Side-chain substitutions in a minibinder against a DUF1579 protein

The binder covered a patch of β-strands and adjoining loops on a DUF1579 domain-containing protein from Actinomycetota, where small nonpolar residues and prolines lay among aspartates and arginines. It had 71 residues, forming an N-terminal loop and three helices.

Target sequence: MTAAGTDAFDFLHGRWQVHNRKLRDVTDPGCHDWVDFDATSEVRPVQHGLGNVDLMEVPDPPDGPPFEGLSLRLYDPTSGTWRIWWSSTRAPGRLDPPVVGRFTSDRGVFDCADVLGGRPVLVRFEWRADPDTPLWQQSFSFDDGASWTPNWTMSFSRVAGSAQPDRRPVRAG

Starting binder: MSERFEFDIKGLSEGELRSWLRAVVAIYGEERFEDPERLERIQEALFSAFRRGDEEAFQRALEELEEEIRA

In silico complex, binder last:
């Protein structure tokens, strides 16, 4: 097994300011009420690059007290995919079921099956691996993947002077 | 994401359940389920409980599936 897939999230290492746009009720496909809030994120490689940990701080969320979120991203060499788990101080002691997927070029697509409001739903994360302004989006499908409704975006801006020098060129560009 | 799977069983069709379970297997892969016979038993338990309207048995089978996905 080569390490080719393990560098897929390298663009995300470091510290970020994160602007969130999220539908107020993601479980309602008719909701059009978008809210904005800011977070910070710090992403560190773990397990010698086979994964990373992302600590997100949300000091002023629109729907409650400040919270911290944790994302764990692990590469699975057996399938050639990544799994991404979420946990937060709002549900301590628990991990959400992971989304599973991979990048093709600079675009990553990660899916899970969930149940929301008593109904089956598919959940999709999409990443754009832009080294300066990466983007994450969540979409739901309530019709078995026939259509997808975006309901949350995160726009990342690197914290000035915070880039960590892991400047080993894997490959320029 | 929800903290646990909880269907409104009365509003769910068997076709919707089947499609959702297909998506679960496709997304996570058969190798994620360490015991293929257990995966088959869980699915059989879900459909059996669904067809006879046994909500407690349905929820128990769903929790077993969730444990496999989360582990």

All structures and binding effects were computed, and none was tested experimentally. Each variant was built on the incumbent, the best design so far, and was discarded unless it ranked higher. Residues belong to the binder unless assigned to the target.

1. The first variant was p.Phe7Trp/p.Trp20Asn/p.Ile69Trp/p.Arg70Phe. Phe7 and Trp20 had both rested on target Val115 and Pro120, and Trp20 also hydrogen-bonded to the backbone of target Asp114. Ile69 and Arg70 lay by target Pro97. Predicted affinity was far lower than the incumbent's. No reliable pose emerged, plausibly because the small, polar asparagine could not replace the indole's broad nonpolar face.

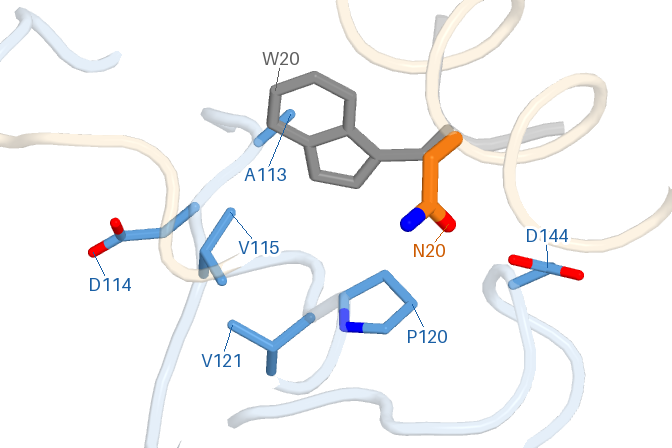
The p.Trp20Asn site, overlaid on the earlier pose near target Asp114, Val115 and Pro120, with the old side chain gray, the new orange and target residues blue. The close-ups each come from a single predicted structure, whose polar contacts are dashed; the text follows the consensus of the predictions, so the two can differ.

2. In p.Ser2Ala/p.Phe5Tyr/p.Tyr28Ile/p.Arg70Phe, Ser2, Tyr28 and Arg70 had hydrogen-bonded to target Asp114, Pro98 and Leu95, respectively, while Phe5 lay against target Pro97, Asp114 and Val115. Against the incumbent, the variant was computed to be about equivalent. Tyr5 kept the ring's contacts. Those hydrogen bonds disappeared, but were either dispensable or offset by new interactions, including a salt bridge from Arg32 to target Asp76.

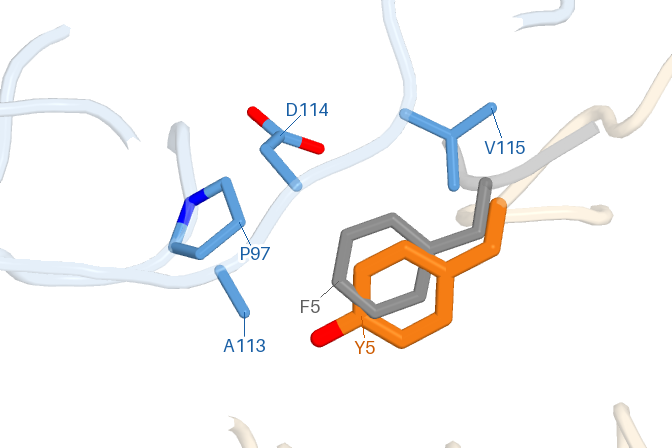
The p.Phe5Tyr site with target Pro97, Asp114 and Val115.

3. Next came p.Glu3Met/p.Asp8Glu/p.Leu12Trp/p.Ser19Asn. Glu3 had touched target Ala91, Asp8 shared a backbone hydrogen bond with target Gly118, Leu12 met target Pro120, and Ser19 grazed target Asp144. Applied to the incumbent, the set was predicted to disfavor binding strongly. The complex could not be placed with confidence; crowding by Trp12 was one possible cause.

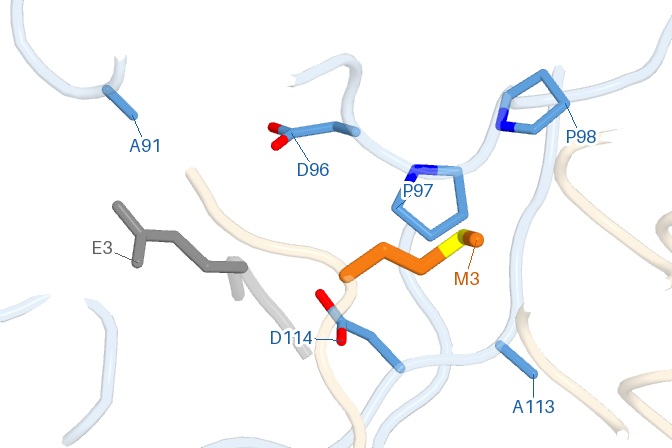
The p.Glu3Met site, overlaid on the earlier pose near target Ala91 and Asp96.

4. Variant p.Gly11Trp/p.Glu31Tyr altered loop residues that had only brushed target Arg119 and Ser79, respectively. When it was introduced, modeled binding weakened. Tyr31 reached target Arg83 and Val100, but Trp11 found no lasting partner and Phe5 left target Pro97. The loop may have needed glycine's flexibility.

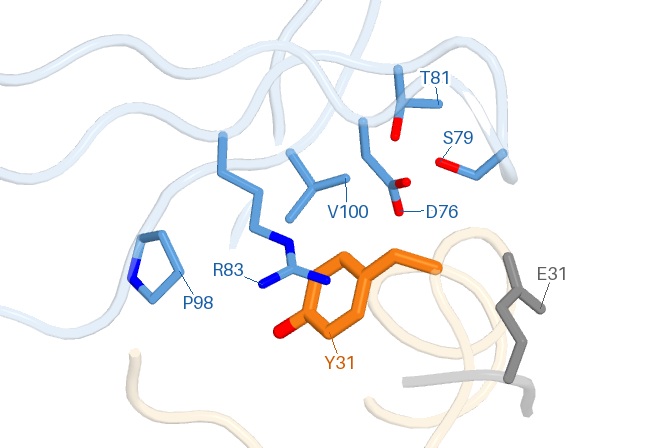
The p.Glu31Tyr site with target Ser79, Arg83 and Val100, the old binder overlaid on the new pose.

5. Variant p.Phe5Trp/p.Glu68Ile changed the ring lying on target Pro97, Asp114 and Val115, along with a helix 3 residue that lacked a regular partner. Predicted affinity was higher, and this became the incumbent. Trp5 contacted target Asp114 and Val115, while Ser19 and Ala23 now met target Asp144 and Leu122. Ile68 stayed off the target, so the larger ring was the likelier contributor, although neither substitution was tried alone.

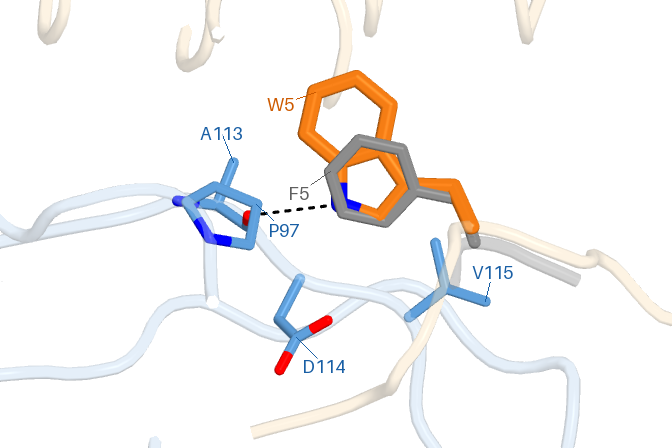
The p.Phe5Trp site with target Pro97, Asp114 and Val115.

6. In p.Ser2Phe/p.Val24Met, Ser2 had hydrogen-bonded to target Asp114 and Val115, and Val24 had skimmed target Ala113. The variant was computed to be far worse than the incumbent. Phe2 spread over target Asp114, Leu116, Val123 and Phe140, and Met24 pressed on target Ala113, but Met1 lost its contacts. Since alanine had been tolerated at position 2, added bulk seemed a better explanation than lost hydrogen bonds.

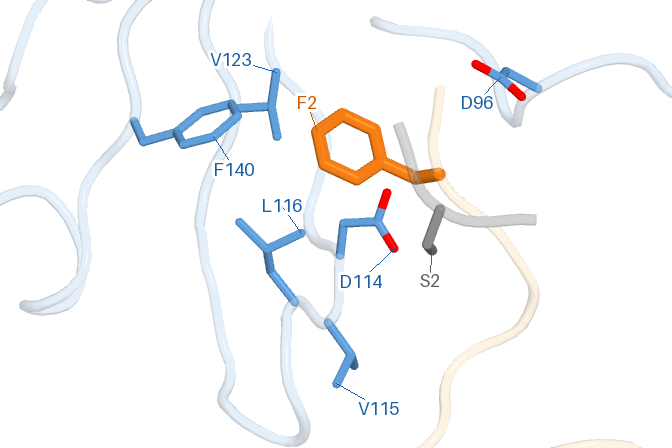
The p.Ser2Phe site with target Asp114, Leu116, Val123 and Phe140.

7. Variant p.Gly11Phe/p.Glu16Ala replaced two partners of target Arg119, held by a backbone hydrogen bond from Gly11 and a salt bridge from Glu16. Applied to the incumbent, the pair was predicted to disfavor binding. Neither new residue engaged the target consistently. Losing the charge pair, stiffening the loop, or both could have been responsible.

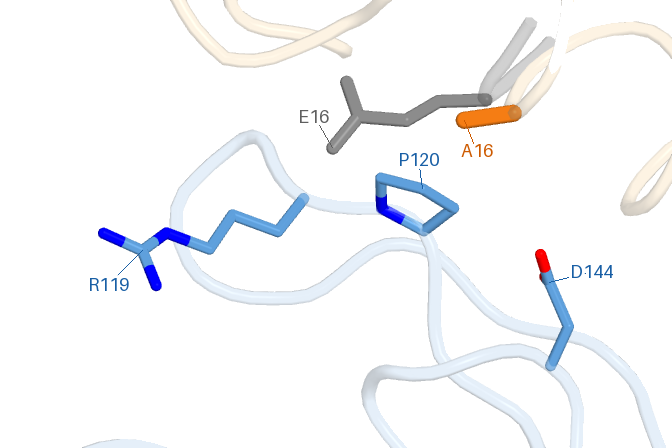
The p.Glu16Ala site with target Arg119.

8. In p.Phe7Leu/p.Asp8Asn/p.Ala23Leu/p.Val24Ile, Phe7 had covered target Val115, Arg119 and Pro120, and Asp8 had adjoined target Gly118. Ala23 met target Leu122, and Val24 lightly touched target Ala113. With these substitutions, modeled binding weakened. Leu7 kept the same partners, Asn8 kept the backbone bond, and the enlarged helix residues added contact, yet Met1 and Ser2 lost interactions. Extra bulk may have shifted the binder's seating.

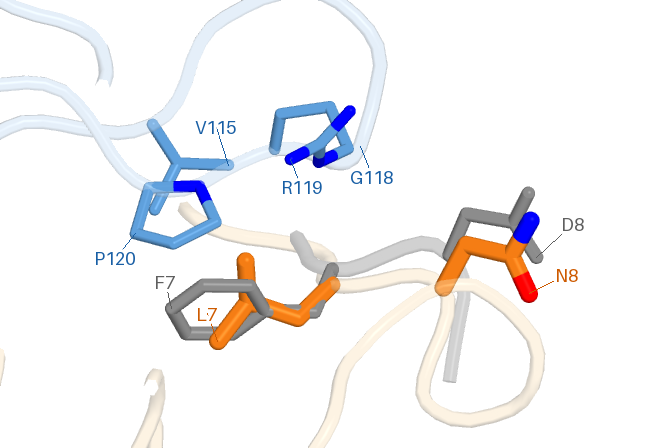
The p.Phe7Leu/p.Asp8Asn sites with target Val115, Gly118, Arg119 and Pro120.

9. Of the residues changed in p.Gly15Glu/p.Arg52Ala/p.Ile69Val/p.Arg70Ala, only Arg70 had persistently engaged the target, at its Leu95 and Pro97. Predicted affinity was higher, making this the new incumbent. Trp5, Glu66, Val69 and Ala70 all lay against target Pro97, and the Ala70 backbone hydrogen-bonded to target Trp85. Smaller side chains may have let helix 3 approach more closely, while replacing Gly15 may have steadied helix 1.

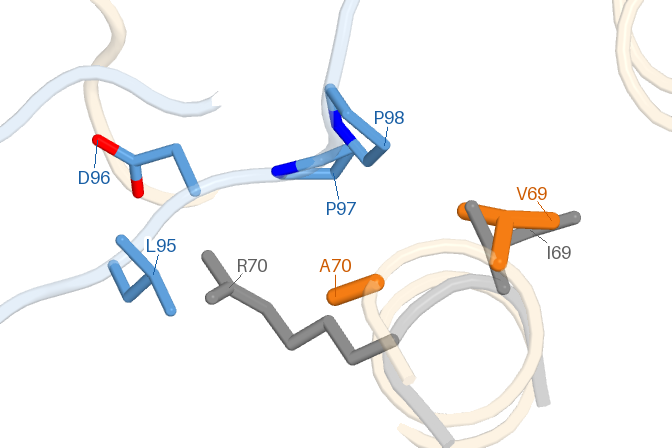
The p.Arg70Ala/p.Ile69Val sites with target Leu95, Asp96 and Pro97.

10. Variant p.Leu12Glu/p.Ala70Ile changed the residues touching target Pro120 and, at position 70, target Trp85 and Pro97. It was computed to be far worse than the incumbent. Both replacements kept those contacts, but Phe7, Trp20 and Ile27 each lost some of theirs. Position 70 had accepted larger residues before, so suspicion fell on the charge placed against a nonpolar proline ring.

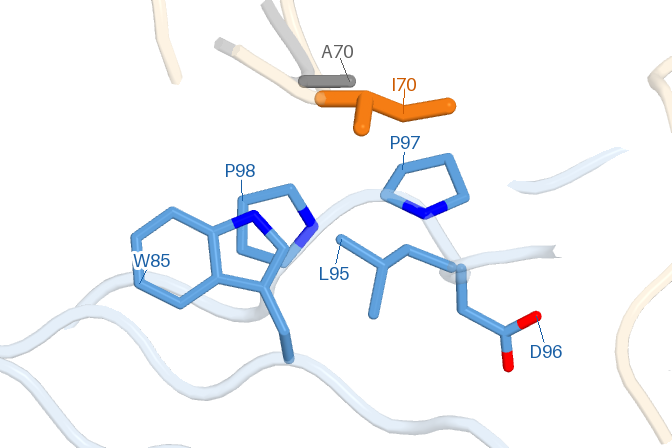
The p.Ala70Ile site with target Trp85 and Pro97.

11. In p.Arg4Phe/p.Glu6Asp/p.Phe7Met/p.Arg32Gln, Arg4 and Arg32 had faced like charges at target Arg94 and Arg83. Glu6 grazed target Val115 and Gly118, and Phe7 spanned target Val115, Arg119 and Pro120. The set was predicted to disfavor binding strongly. Phe4 met target Asp96 and Pro97, and Gln32 hydrogen-bonded to target Arg83, but Met7 retained only target Val115. Losing the flat ring probably outweighed any relief of repulsion.

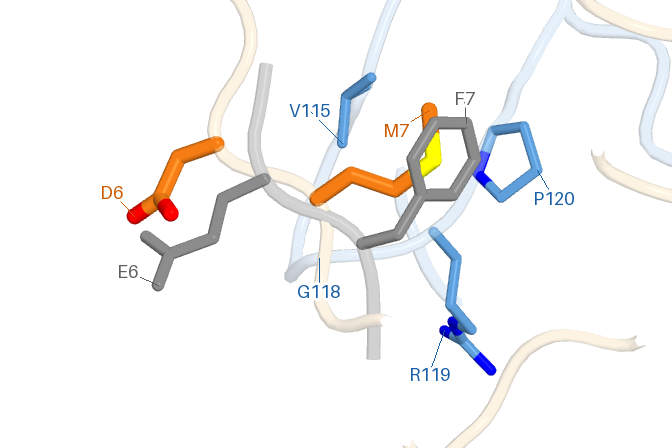
The p.Phe7Met/p.Glu6Asp sites with target Val115, Gly118, Arg119 and Pro120.

12. Variant p.Glu3Tyr/p.Asp8Asn removed two acids, one loosely beside target Arg94 and Asp96, the other against target Gly118. When it was introduced, modeled binding weakened. Tyr3 leaned on target Arg94 and Asn8 preserved its contacts, while Phe7 lost target Arg119 and Glu66 lost target Pro97. The negative charges may have helped near the target's arginines.

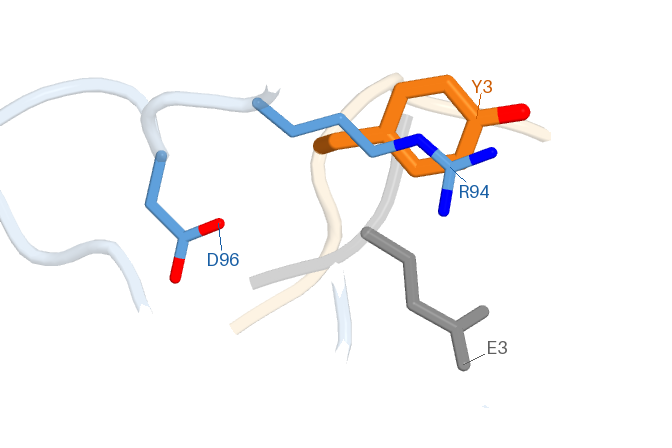
The p.Glu3Tyr site with target Arg94 and Asp96.

13. Variant p.Arg4Gln/p.Phe7Asn altered the arginine near target Arg94 and the ring over target Val115, Arg119 and Pro120. Predicted affinity was far lower than the incumbent's. Gln4 touched target Arg94, but Asn7 disengaged and Trp5 lost target Asp114 and Val115. Phe7 thus appeared to anchor the surrounding loop, a role poorly suited to a small amide.

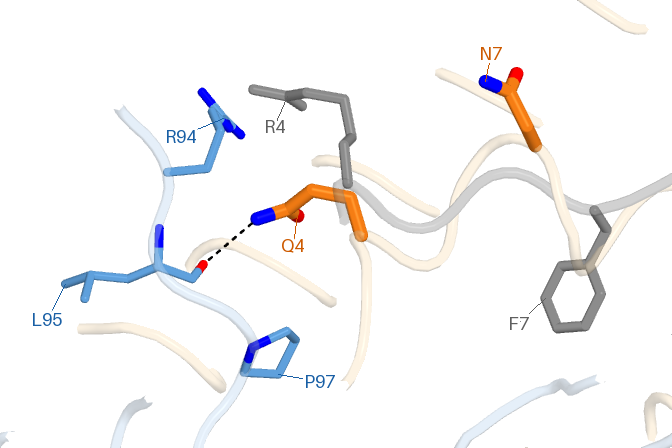
The p.Phe7Asn/p.Arg4Gln substitutions with target Arg94, Leu95 and Pro97, the old binder overlaid on the new pose.

14. In p.Asp8Ser/p.Leu12Ile/p.Ala23Tyr/p.Tyr28Met, the original residues had touched target Gly118, Pro120, Leu122 and Pro98, respectively, with Tyr28 also on target Val100. The variant was computed to be far worse than the incumbent. No dependable pose was obtained, leaving the cause open, though tyrosine may have been too large for the space Ala23 occupied.

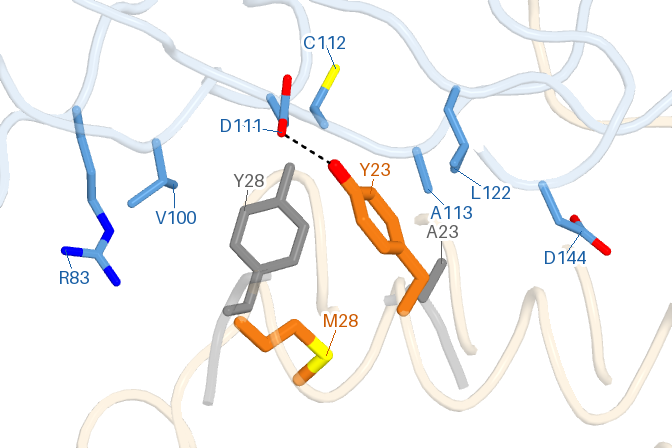
The p.Tyr28Met/p.Ala23Tyr sites with target Arg83, Val100, Leu122 and Asp144.

15. Variant p.Glu6Arg/p.Ala70Arg changed a residue at the margin of target Val115 and Gly118, and the alanine beside target Trp85 and Pro97. Applied to the incumbent, it was predicted to be roughly binding-neutral. Arg6 remained peripheral. Arg70 regained its hydrogen bond to the target Leu95 backbone, while Glu66 and Val69 left target Pro97. The two arrangements seemed comparable, which cautioned against crediting Ala70 alone for the earlier gain.

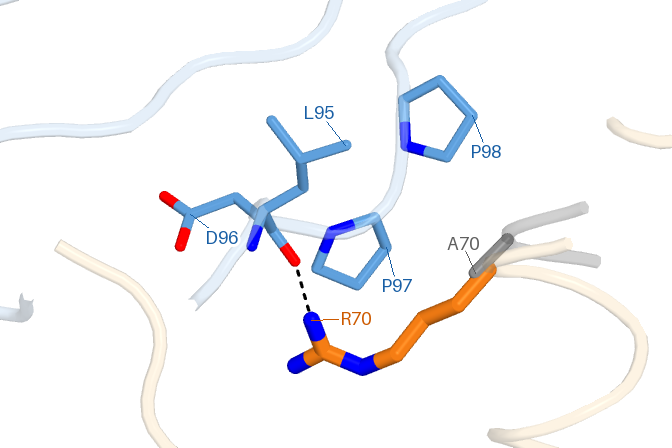
The p.Ala70Arg site with target Leu95, Asp96 and Pro97.

16. In p.Arg32Lys/p.Glu66Pro, Arg32 had sat near target Arg83 and Glu66 against target Pro97. When the pair was introduced, modeled binding weakened greatly. Lys32 still faced a like charge, Pro66 fell out of contact, and Phe7 and Trp20 each lost a partner. Proline, which cannot donate a backbone hydrogen bond, probably distorted helix 3.

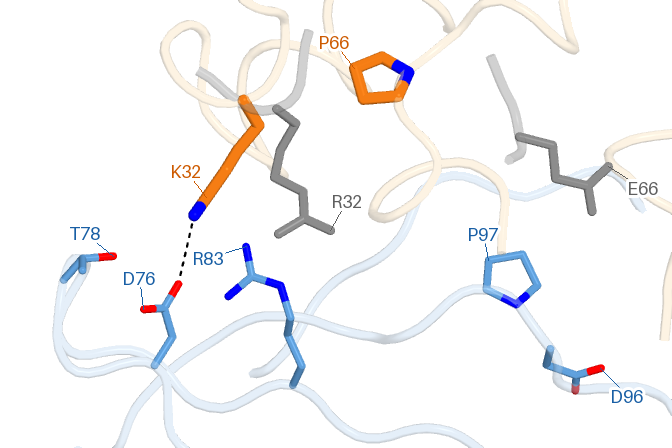
The p.Arg32Lys/p.Glu66Pro sites with target Arg83 and Pro97.

The best design was variant 9, which carried p.Phe5Trp/p.Gly15Glu/p.Arg52Ala/p.Glu68Ile/p.Ile69Val/p.Arg70Ala. It ranked above the start, and its interface was predicted with confidence.

Final binder: MSERWEFDIKGLSEEELRSWLRAVVAIYGEERFEDPERLERIQEALFSAFRAGDEEAFQRALEELEEIVAA

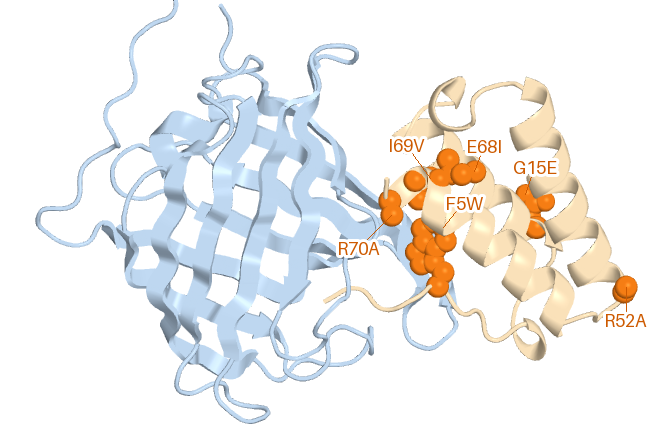
The final complex, with the target pale blue, the binder pale orange and side chains that differ from the start as orange spheres.

The predictions favored a nonpolar cluster over target Ala113 to Val115 and Pro120: a large aromatic at position 5, preferably tryptophan, with Phe7, Leu12 and Trp20. They also favored keeping Asp8 beside target Gly118, and flexible Gly11 and acidic Glu16 near target Arg119. Small Ala23 suited target Leu122, while Ile27, never varied, and Tyr28 covered target Val100. An unbroken helix 3 met target Pro97, with either alanine or arginine at position 70.

The predictions disfavored polar replacements within the cluster, any replacement tried for Phe7, bulk at positions 2, 11, 23 or 24, and proline in helix 3. Because substitutions always came in groups, these preferences remained inferences. Repeatedly, new peripheral contacts failed to compensate when the central ones were disturbed.